# Designing a nanobody against a four helix bundle protein

The target is a four helix bundle protein: MEQRFHENLKIKMDEFVHLVYRISKNFPKDELYGVTSQLRRSALSVILNYIEGYARIKSKVYRNFLEISYGSLKEAKYLLHFSLKENYLIDLLRNKNRNENFRFLAKNLIEF

The starting nanobody, numbered sequentially along its chain: QVKLQESGGGLVQPGGSLRLSCASSVPISRLNFMGWYRQAPGKQRELVAGILAFGRTMYADSVKGRFTISRDDAKNTVFLQMNSLTTEDTAVYYCNASIFRGGDQYEYWGQGTQVTVSS

The predicted pose of the binder on its target:
């Protein structure tokens, strides 16, 4: 049970990161070291800190890493929202899988 | 393998300061985490401070505002500046680092350096 949950969550985080990279390829070049960079770093931090926390699950410190993972997810969500408002994400409303991915990740990071 | 060497521990009076160093055998830029844990007698090892991938720092609540973690990439060294020390900071301080290789996480520990805060 715990191993299946961990693997499923990790897969969803990996899918999220790849989605962020795919959609940010078309961001304005002016944002390469701005929003594009920040969004990609925050998305990577979701999975990197999750893996770090899981690797340390037998110690109290795992929660610190999971808190950073969750904070990074909230940062990425804001940057995606900002990017939608700036019209960087032309097809965002057509991709409901992104919204489902956010809800799944947020719920499980909070409960984990 | 990543080798970690701590230095800078010692005896200090309450209110004093110490600076711990941890030298890494590999560039810090290759590490996902590098930081400090401590363990007092009879207690569990606890996180003190760390630097994450992309430069974000983390601190235990008990040390926020008193301790500062920093890095010198040219020296492959992470520092912990410890100010306003109290007897509750007495512990062995361990350097800890992690690296990702092939999607797996590997963790490394130093030997520890004693910090003693007493009158």
């Amino acid at each position: 049970m715990e191993q299946r949950f961990h693997e499923n969550l990790k897969i969803k985080m990996d899918e999220f990161v790849h989605l962020v990279y795919r959609i940010s390829k078309n961001f304005p070049k002016d944002e390469l070291y701005g929003v594009t960079s920040q969004l990609r770093r925050s998305a990577l931090s979701v999975i990197l800190n999750y893996i770090e926390g899981y690797a340390r699950i037998k110690s109290k410190v795992y929660r610190n890493f999971l808190e950073i993972s969750y904070g990074s997810l909230k940062e990425a969500k804001y940057l995606l929202h900002f990017s939608l408002k700036e019209n960087y994400l032309i097809d965002l409303l057509r991709n409901k899988n992104r919204n489902e991915n956010f809800r799944f990740l947020a719920k499980n990071l909070i409960e984990f | 393998q990543v080798k970690l060497q701590e230095s800078g521990g010692g005896l200090v009076q309450p209110g004093g300061s110490l600076r711990l160093s941890c030298a890494s055998s590999v560039p810090i830029s290759r590490l996902n985490f590098m930081g400090w844990y401590r363990q007092a007698p009879g207690k569990q090892r606890e996180l003190v401070a760390g630097i994450l991938a992309f430069g974000r720092t983390m601190y235990a609540d008990s040390v926020k505002g008193r301790f500062t973690i920093s890095r010198d990439d040219a020296k492959n060294t992470v520092f912990l500046q410890m100010n306003s020390l109290t007897t509750e900071d007495t512990a062995v301080y361990y350097c800890n680092a992690s690296i990702f290789r092939g999607g797996d996480q590997y963790e490394y520990w130093g030997q520890g350096t004693q910090v003693t805060v007493s009158s």

All structures here are computed, and every effect on binding is inferred from the modelled interfaces rather than measured.

## CDR2 and CDR3 contacts

The first step, F54->V/S98->H, is predicted to destabilize the complex greatly. In the starting design, F54 of CDR2 lies against target R41, L44 and L48, while S98 of CDR3 hydrogen-bonds to target E52. Valine shortens one side chain and histidine enlarges the other. The variant has no reliable modelled placement, and either change could be responsible. The starting design remains the template, the best design so far, on which each step builds.

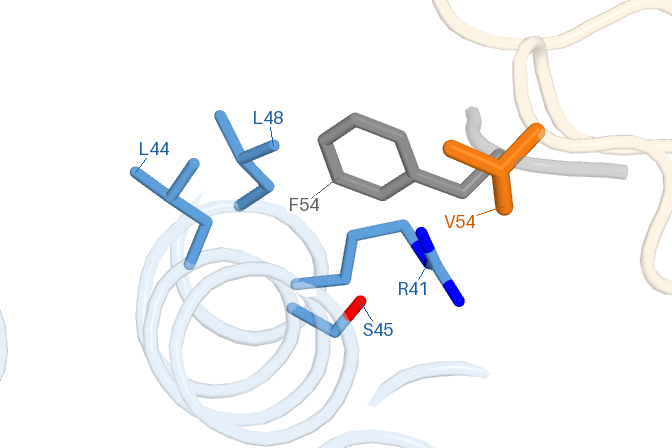
F54->V, laid onto the template's pose near target R41, L44, S45 and L48, with the old side chain gray, the new one orange and the target's residues blue. The close-ups each come from a single predicted structure, whose polar contacts are dashed; some don't hold up in repeat predictions, and the text doesn't count them.

Y59->F/Q105->R is predicted to stabilize the complex, and both changes enter the template. In CDR3, the hydrogen bond from Q105 to target E52 gives way to a salt bridge, and contact with target A55 persists. Pairing with that carboxylate may outweigh the arginine's closeness to the positive target R56. In CDR2, F59 grazes target N64 where tyrosine had no steady contact, so the gain cannot be assigned to one change.

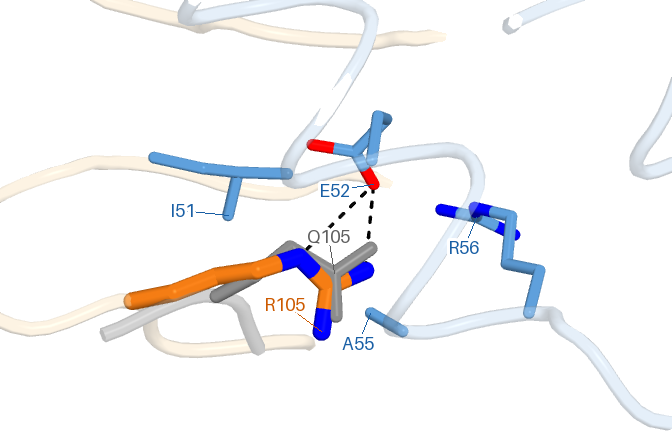
Q105->R beside target I51, E52, A55 and R56.

With L52->I in CDR2, the model predicts a less stable complex. Leucine touches target F65 and I68, but isoleucine keeps only I68, and binder F33 loses contact with target E52 and R56. Branching next to the backbone may fit this site poorly despite the unchanged hydrophobicity.

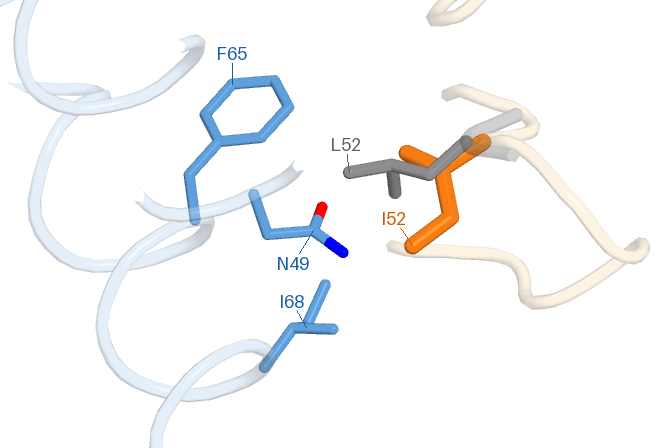
L52->I near target N49, F65 and I68.

A large predicted destabilization follows F54->H/R105->S. The more polar histidine gives up the packing of F54 on target R41 and L44. Serine still hydrogen-bonds to target E52 but cannot form a salt bridge. Binder D104 gains one with target K10, which apparently does not make up for the losses.

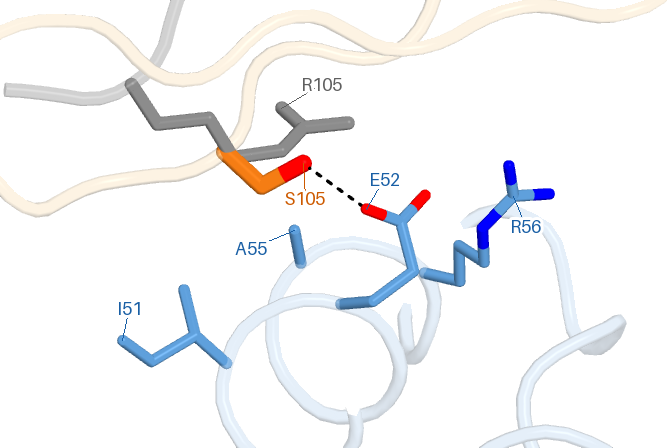
R105->S with target I51, E52, A55 and R56.

## Around target E52 and F65

N32->V, in CDR1, is predicted to destabilize the complex severely. Both side chains touch target L48, but only asparagine can donate a hydrogen bond to target E52. No other contact changes, which suggests that the amide matters: a carboxylate within an interface needs polar partners to replace the water it sheds.

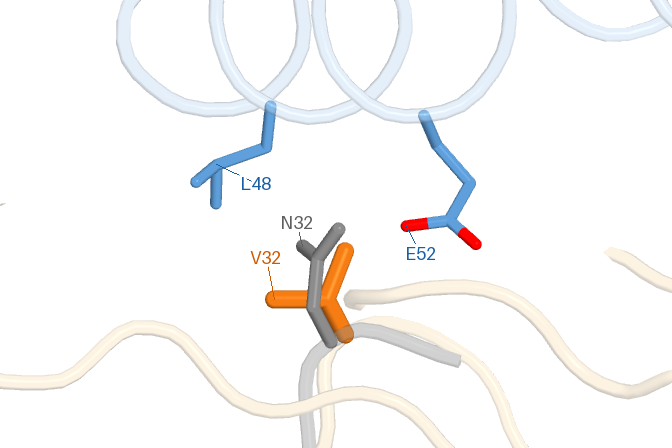
N32->V next to target L48 and E52.

The pair N32->I/R105->W also brings a steep drop in predicted stability. It replaces two partners of target E52, one hydrogen-bonding and one charged, with bulky hydrophobic residues. The model cannot place this variant with confidence, so its contacts are unknown.

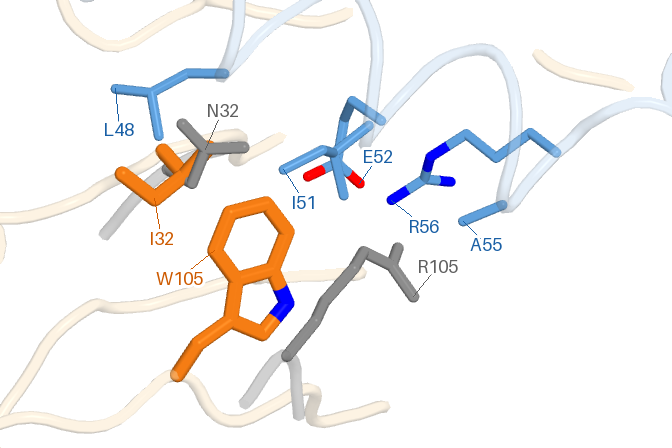
N32->I and R105->W, laid onto the template's pose near target L48, I51, E52, A55 and R56.

Combining L52->I/S98->T is predicted to destabilize the complex. Threonine preserves the serine's hydrogen bond to target E52 and adds packing there. Isoleucine now reaches both target F65 and I68, so losing F65 cannot be the whole explanation for its earlier result. Both I52 variants lose the contact between binder F33 and target E52, a possible common cause.

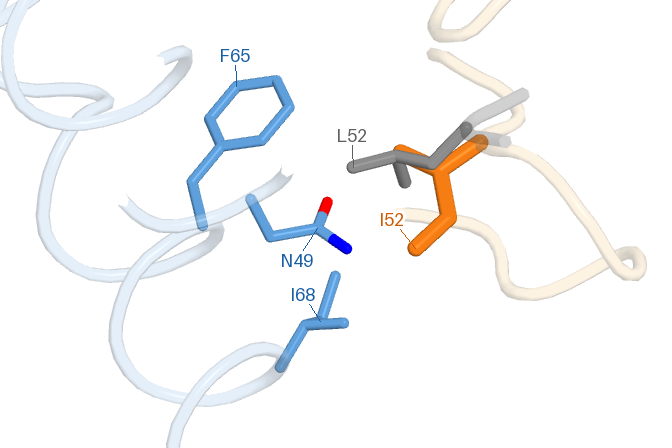
L52->I with target N49, F65 and I68.

F33->Y/S98->T likewise lowers predicted stability. In CDR1, F33 touches target E52, R56 and F65, whereas tyrosine retains only F65. T98 again keeps the hydrogen bond to target E52. The added hydroxyl may shift the ring, although this step does not separate the two changes.

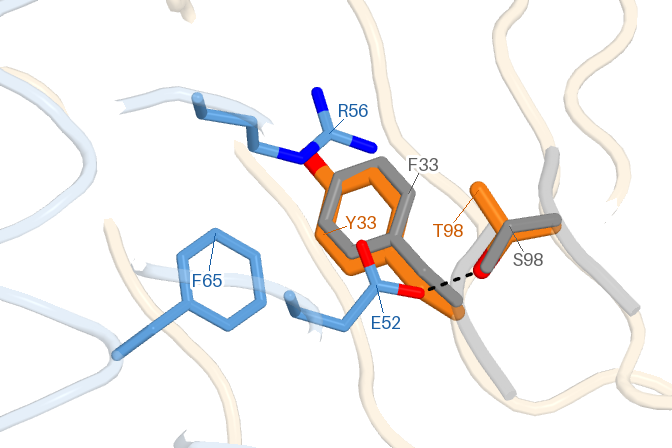
F33->Y and S98->T beside target E52, R56 and F65.

## The edges of the interface

For E107->I in CDR3, the prediction is a much less stable complex. Glutamate forms a salt bridge with target R56, while isoleucine only brushes that residue and target E52. Binder F33 also loses its contacts with both. A hydrophobic side chain seems ill suited to this charged neighbourhood.

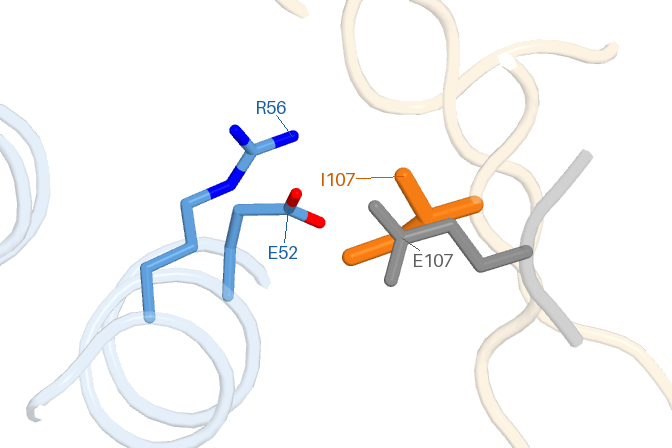
E107->I near target E52 and R56.

L52->A leaves predicted stability essentially unchanged, and the template keeps leucine. Alanine makes only glancing contact with target N49, F65 and I68, while neighbouring binder A53 gains packing on target L48. That may compensate, and it suggests that shape matters more than bulk at binder position 52.

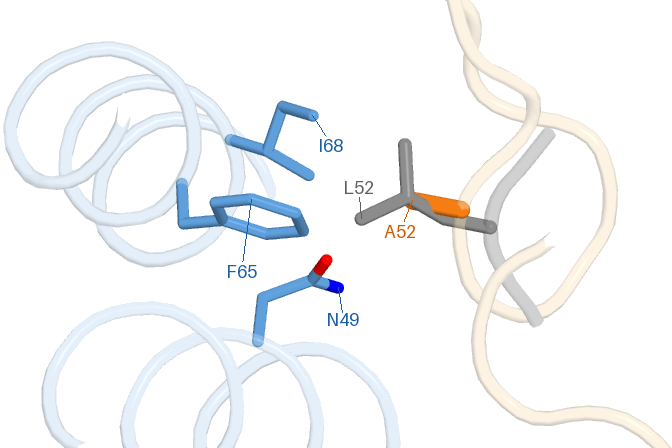
L52->A with target N49, F65 and I68.

The change T57->F, in CDR2, is predicted to destabilize the complex. Neither residue touches the target steadily, and the contacts do not explain the result.

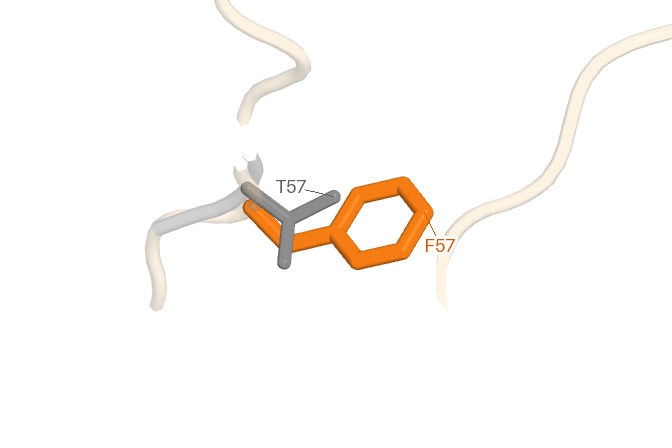
T57->F, with no target residue close enough to be drawn.

## The patch at target L48 and I51

F100->V in CDR3 is predicted to stabilize the complex greatly, and valine joins the template. It touches target L48 and I51 just as phenylalanine does, but the surrounding contacts shift. Binder N32 gains packing on target E52, binder R105 reaches target I51, and the backbone of binder G103 hydrogen-bonds to target K10. A smaller side chain may let the loop settle more closely.

Meanwhile, target R56 loses its contacts with binder F33, N96 and E107. The E107 salt bridge is therefore dispensable in this arrangement, and its loss may not fully explain the cost of E107->I.

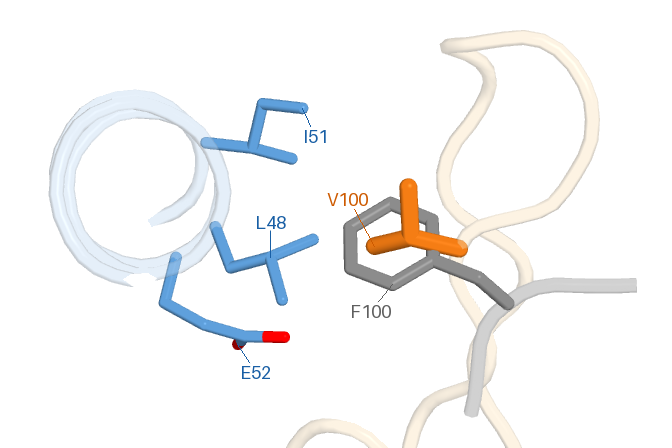
F100->V against target L48, I51 and E52.

M58->I/V100->L has no appreciable effect on predicted stability and is not carried forward. In CDR2, I58 adds target N64 and I68 to the methionine's contact with target F65. L100 keeps target I51 but loses L48, and the bond from binder G103 to target K10 disappears. These gains and losses may cancel.

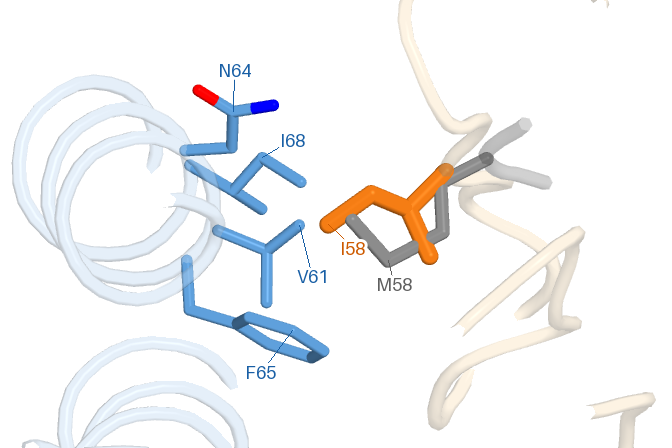
M58->I among target V61, N64, F65 and I68.

With V100->F/R105->K, the complex is predicted to be far less stable. No dependable binding pose emerges. Restoring phenylalanine reverses a favorable change, and lysine, though still positive, lacks arginine's flat, multiply hydrogen-bonding tip for engaging target E52. The lysine's own contribution is not isolated.

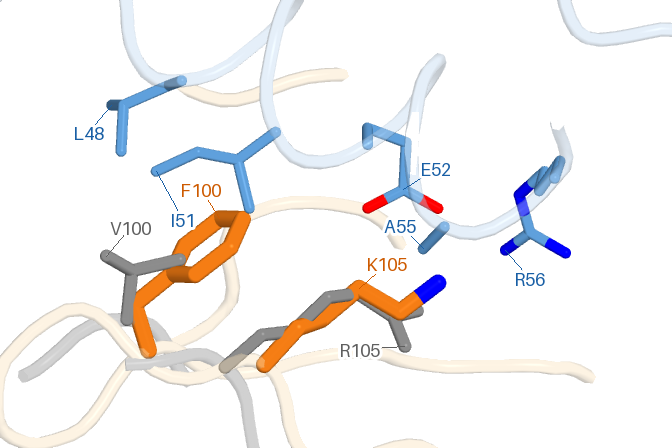
V100->F and R105->K near target L48, I51, E52, A55 and R56.

## The CDR2 flank and neighbouring loops

Making L52->A/R56->D in the binder is predicted to destabilize the complex. A52 keeps target F65 but loses I68, which D56 still touches as arginine did. Binder N32 also loses packing on target E52. Since L52->A alone is neutral on the earlier template, the charge reversal is a plausible cause, but the backgrounds differ.

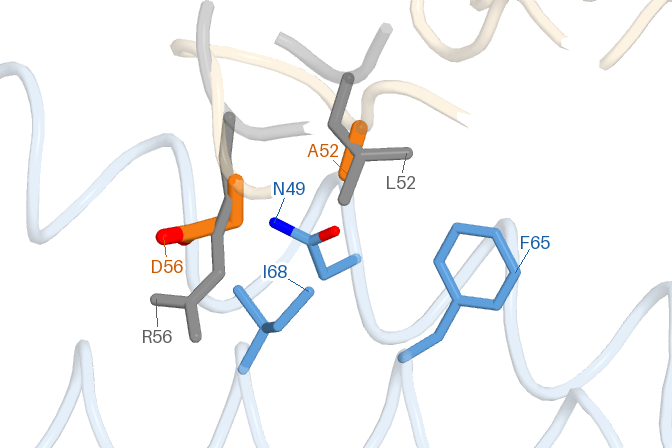
Binder L52->A and R56->D with target N49, F65 and I68.

L52->W is expected to destabilize the complex sharply. The model finds no convincing way to dock the variant. Tryptophan is probably too large for the space that leucine occupies against target F65 and I68, where even a small alanine can be accommodated.

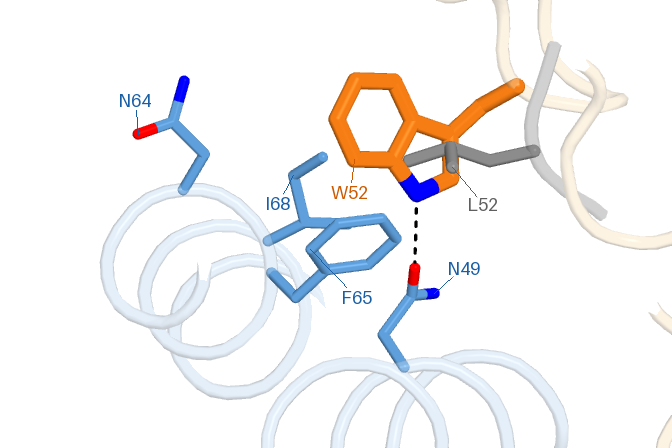
L52->W beside target N49, N64, F65 and I68.

Predicted stability falls a long way with R56->K/G103->P. Binder K56 loses the arginine's contact with target I68, and P103 loses the backbone hydrogen bond to target K10. Proline restricts the backbone and could reshape CDR3. Binder N32 and R105 also stop packing on target E52, and either change may contribute.

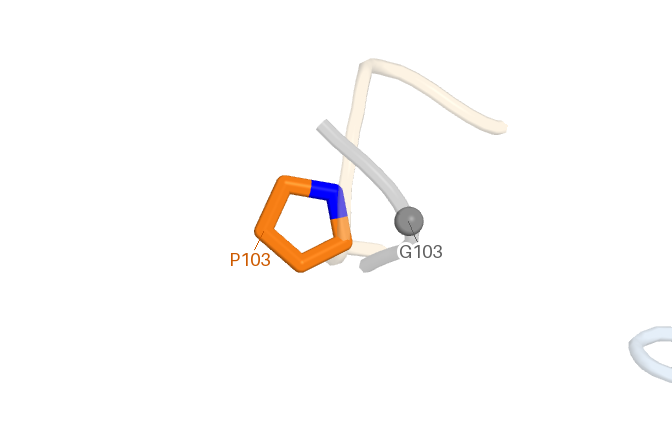
G103->P, with no target residue near enough to be drawn.

On its own, F54->I is predicted to destabilize the complex drastically. The variant's position on the target becomes uncertain. Isoleucine is hydrophobic but lacks the broad ring that rests on target R41 and L44. Together with the valine and histidine variants, this suggests a need for a large, nonpolar aromatic face.

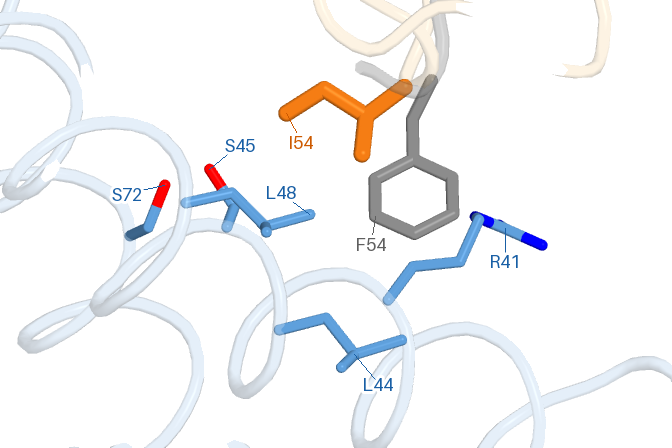
F54->I near target R41, L44, S45, L48 and S72.

F33->Q, too, gives a large predicted destabilization. Glutamine adds a hydrogen bond to target E52, and binder N96 and E107 regain their bonds to target R56. However, the ring's contact with target F65 is lost, as is the packing of binder N32 on target E52. Extra polar bonds appear to be a poor exchange for this close fit.

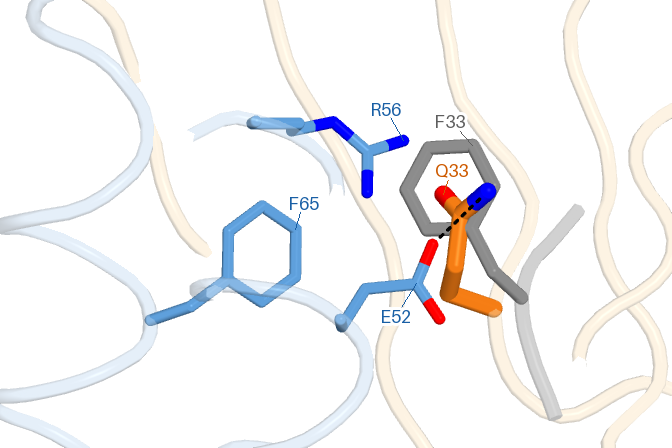
F33->Q with target E52, R56 and F65.

## What the target wants from a binder

The best design carries Y59->F/F100->V/Q105->R and is predicted to form a far more stable complex than the start, with a confidently modelled interface.

Its sequence is: QVKLQESGGGLVQPGGSLRLSCASSVPISRLNFMGWYRQAPGKQRELVAGILAFGRTMFADSVKGRFTISRDDAKNTVFLQMNSLTTEDTAVYYCNASIVRGGDRYEYWGQGTQVTVSS

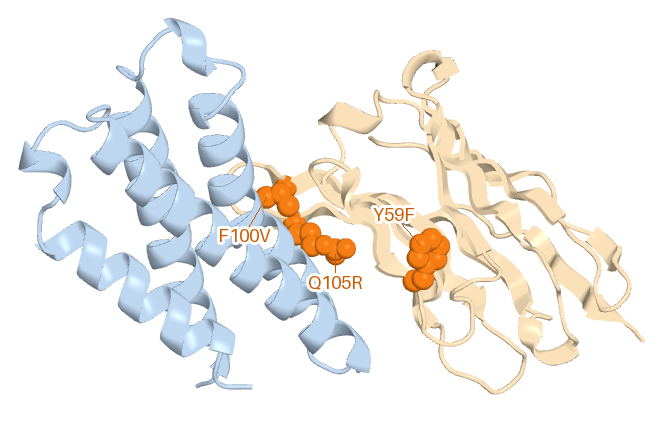
The whole final complex, with the target pale blue, the binder pale orange and the side chains that differ from the start as orange spheres.

The predictions favor surrounding target E52 with polar partners: an amide at binder position 32, a small hydroxyl at 98 and an arginine at 105. The case for N32 is the most direct, since S98 and R105 are only tested alongside other changes.

Around this polar centre, they favor nonpolar side chains of particular shapes. Binder F33 meets target F65, supported by L47, L52 and M58, and binder F54 covers target R41 and L44. Against target L48 and I51, binder position 100 does best with a compact aliphatic residue such as valine. At the margins, the models favor keeping binder G103, whose backbone bonds to target K10, and binder R56, which lies on target I68. Framework Y37 supplies a hydrogen bond to target R56.

The predictions argue against hydrophobic replacements at binder positions 32 and 107, replacing the phenylalanine at 33 or 54, isoleucine or tryptophan at 52, and phenylalanine at 57 or 100. An added bond is favored only if the surrounding fit holds up.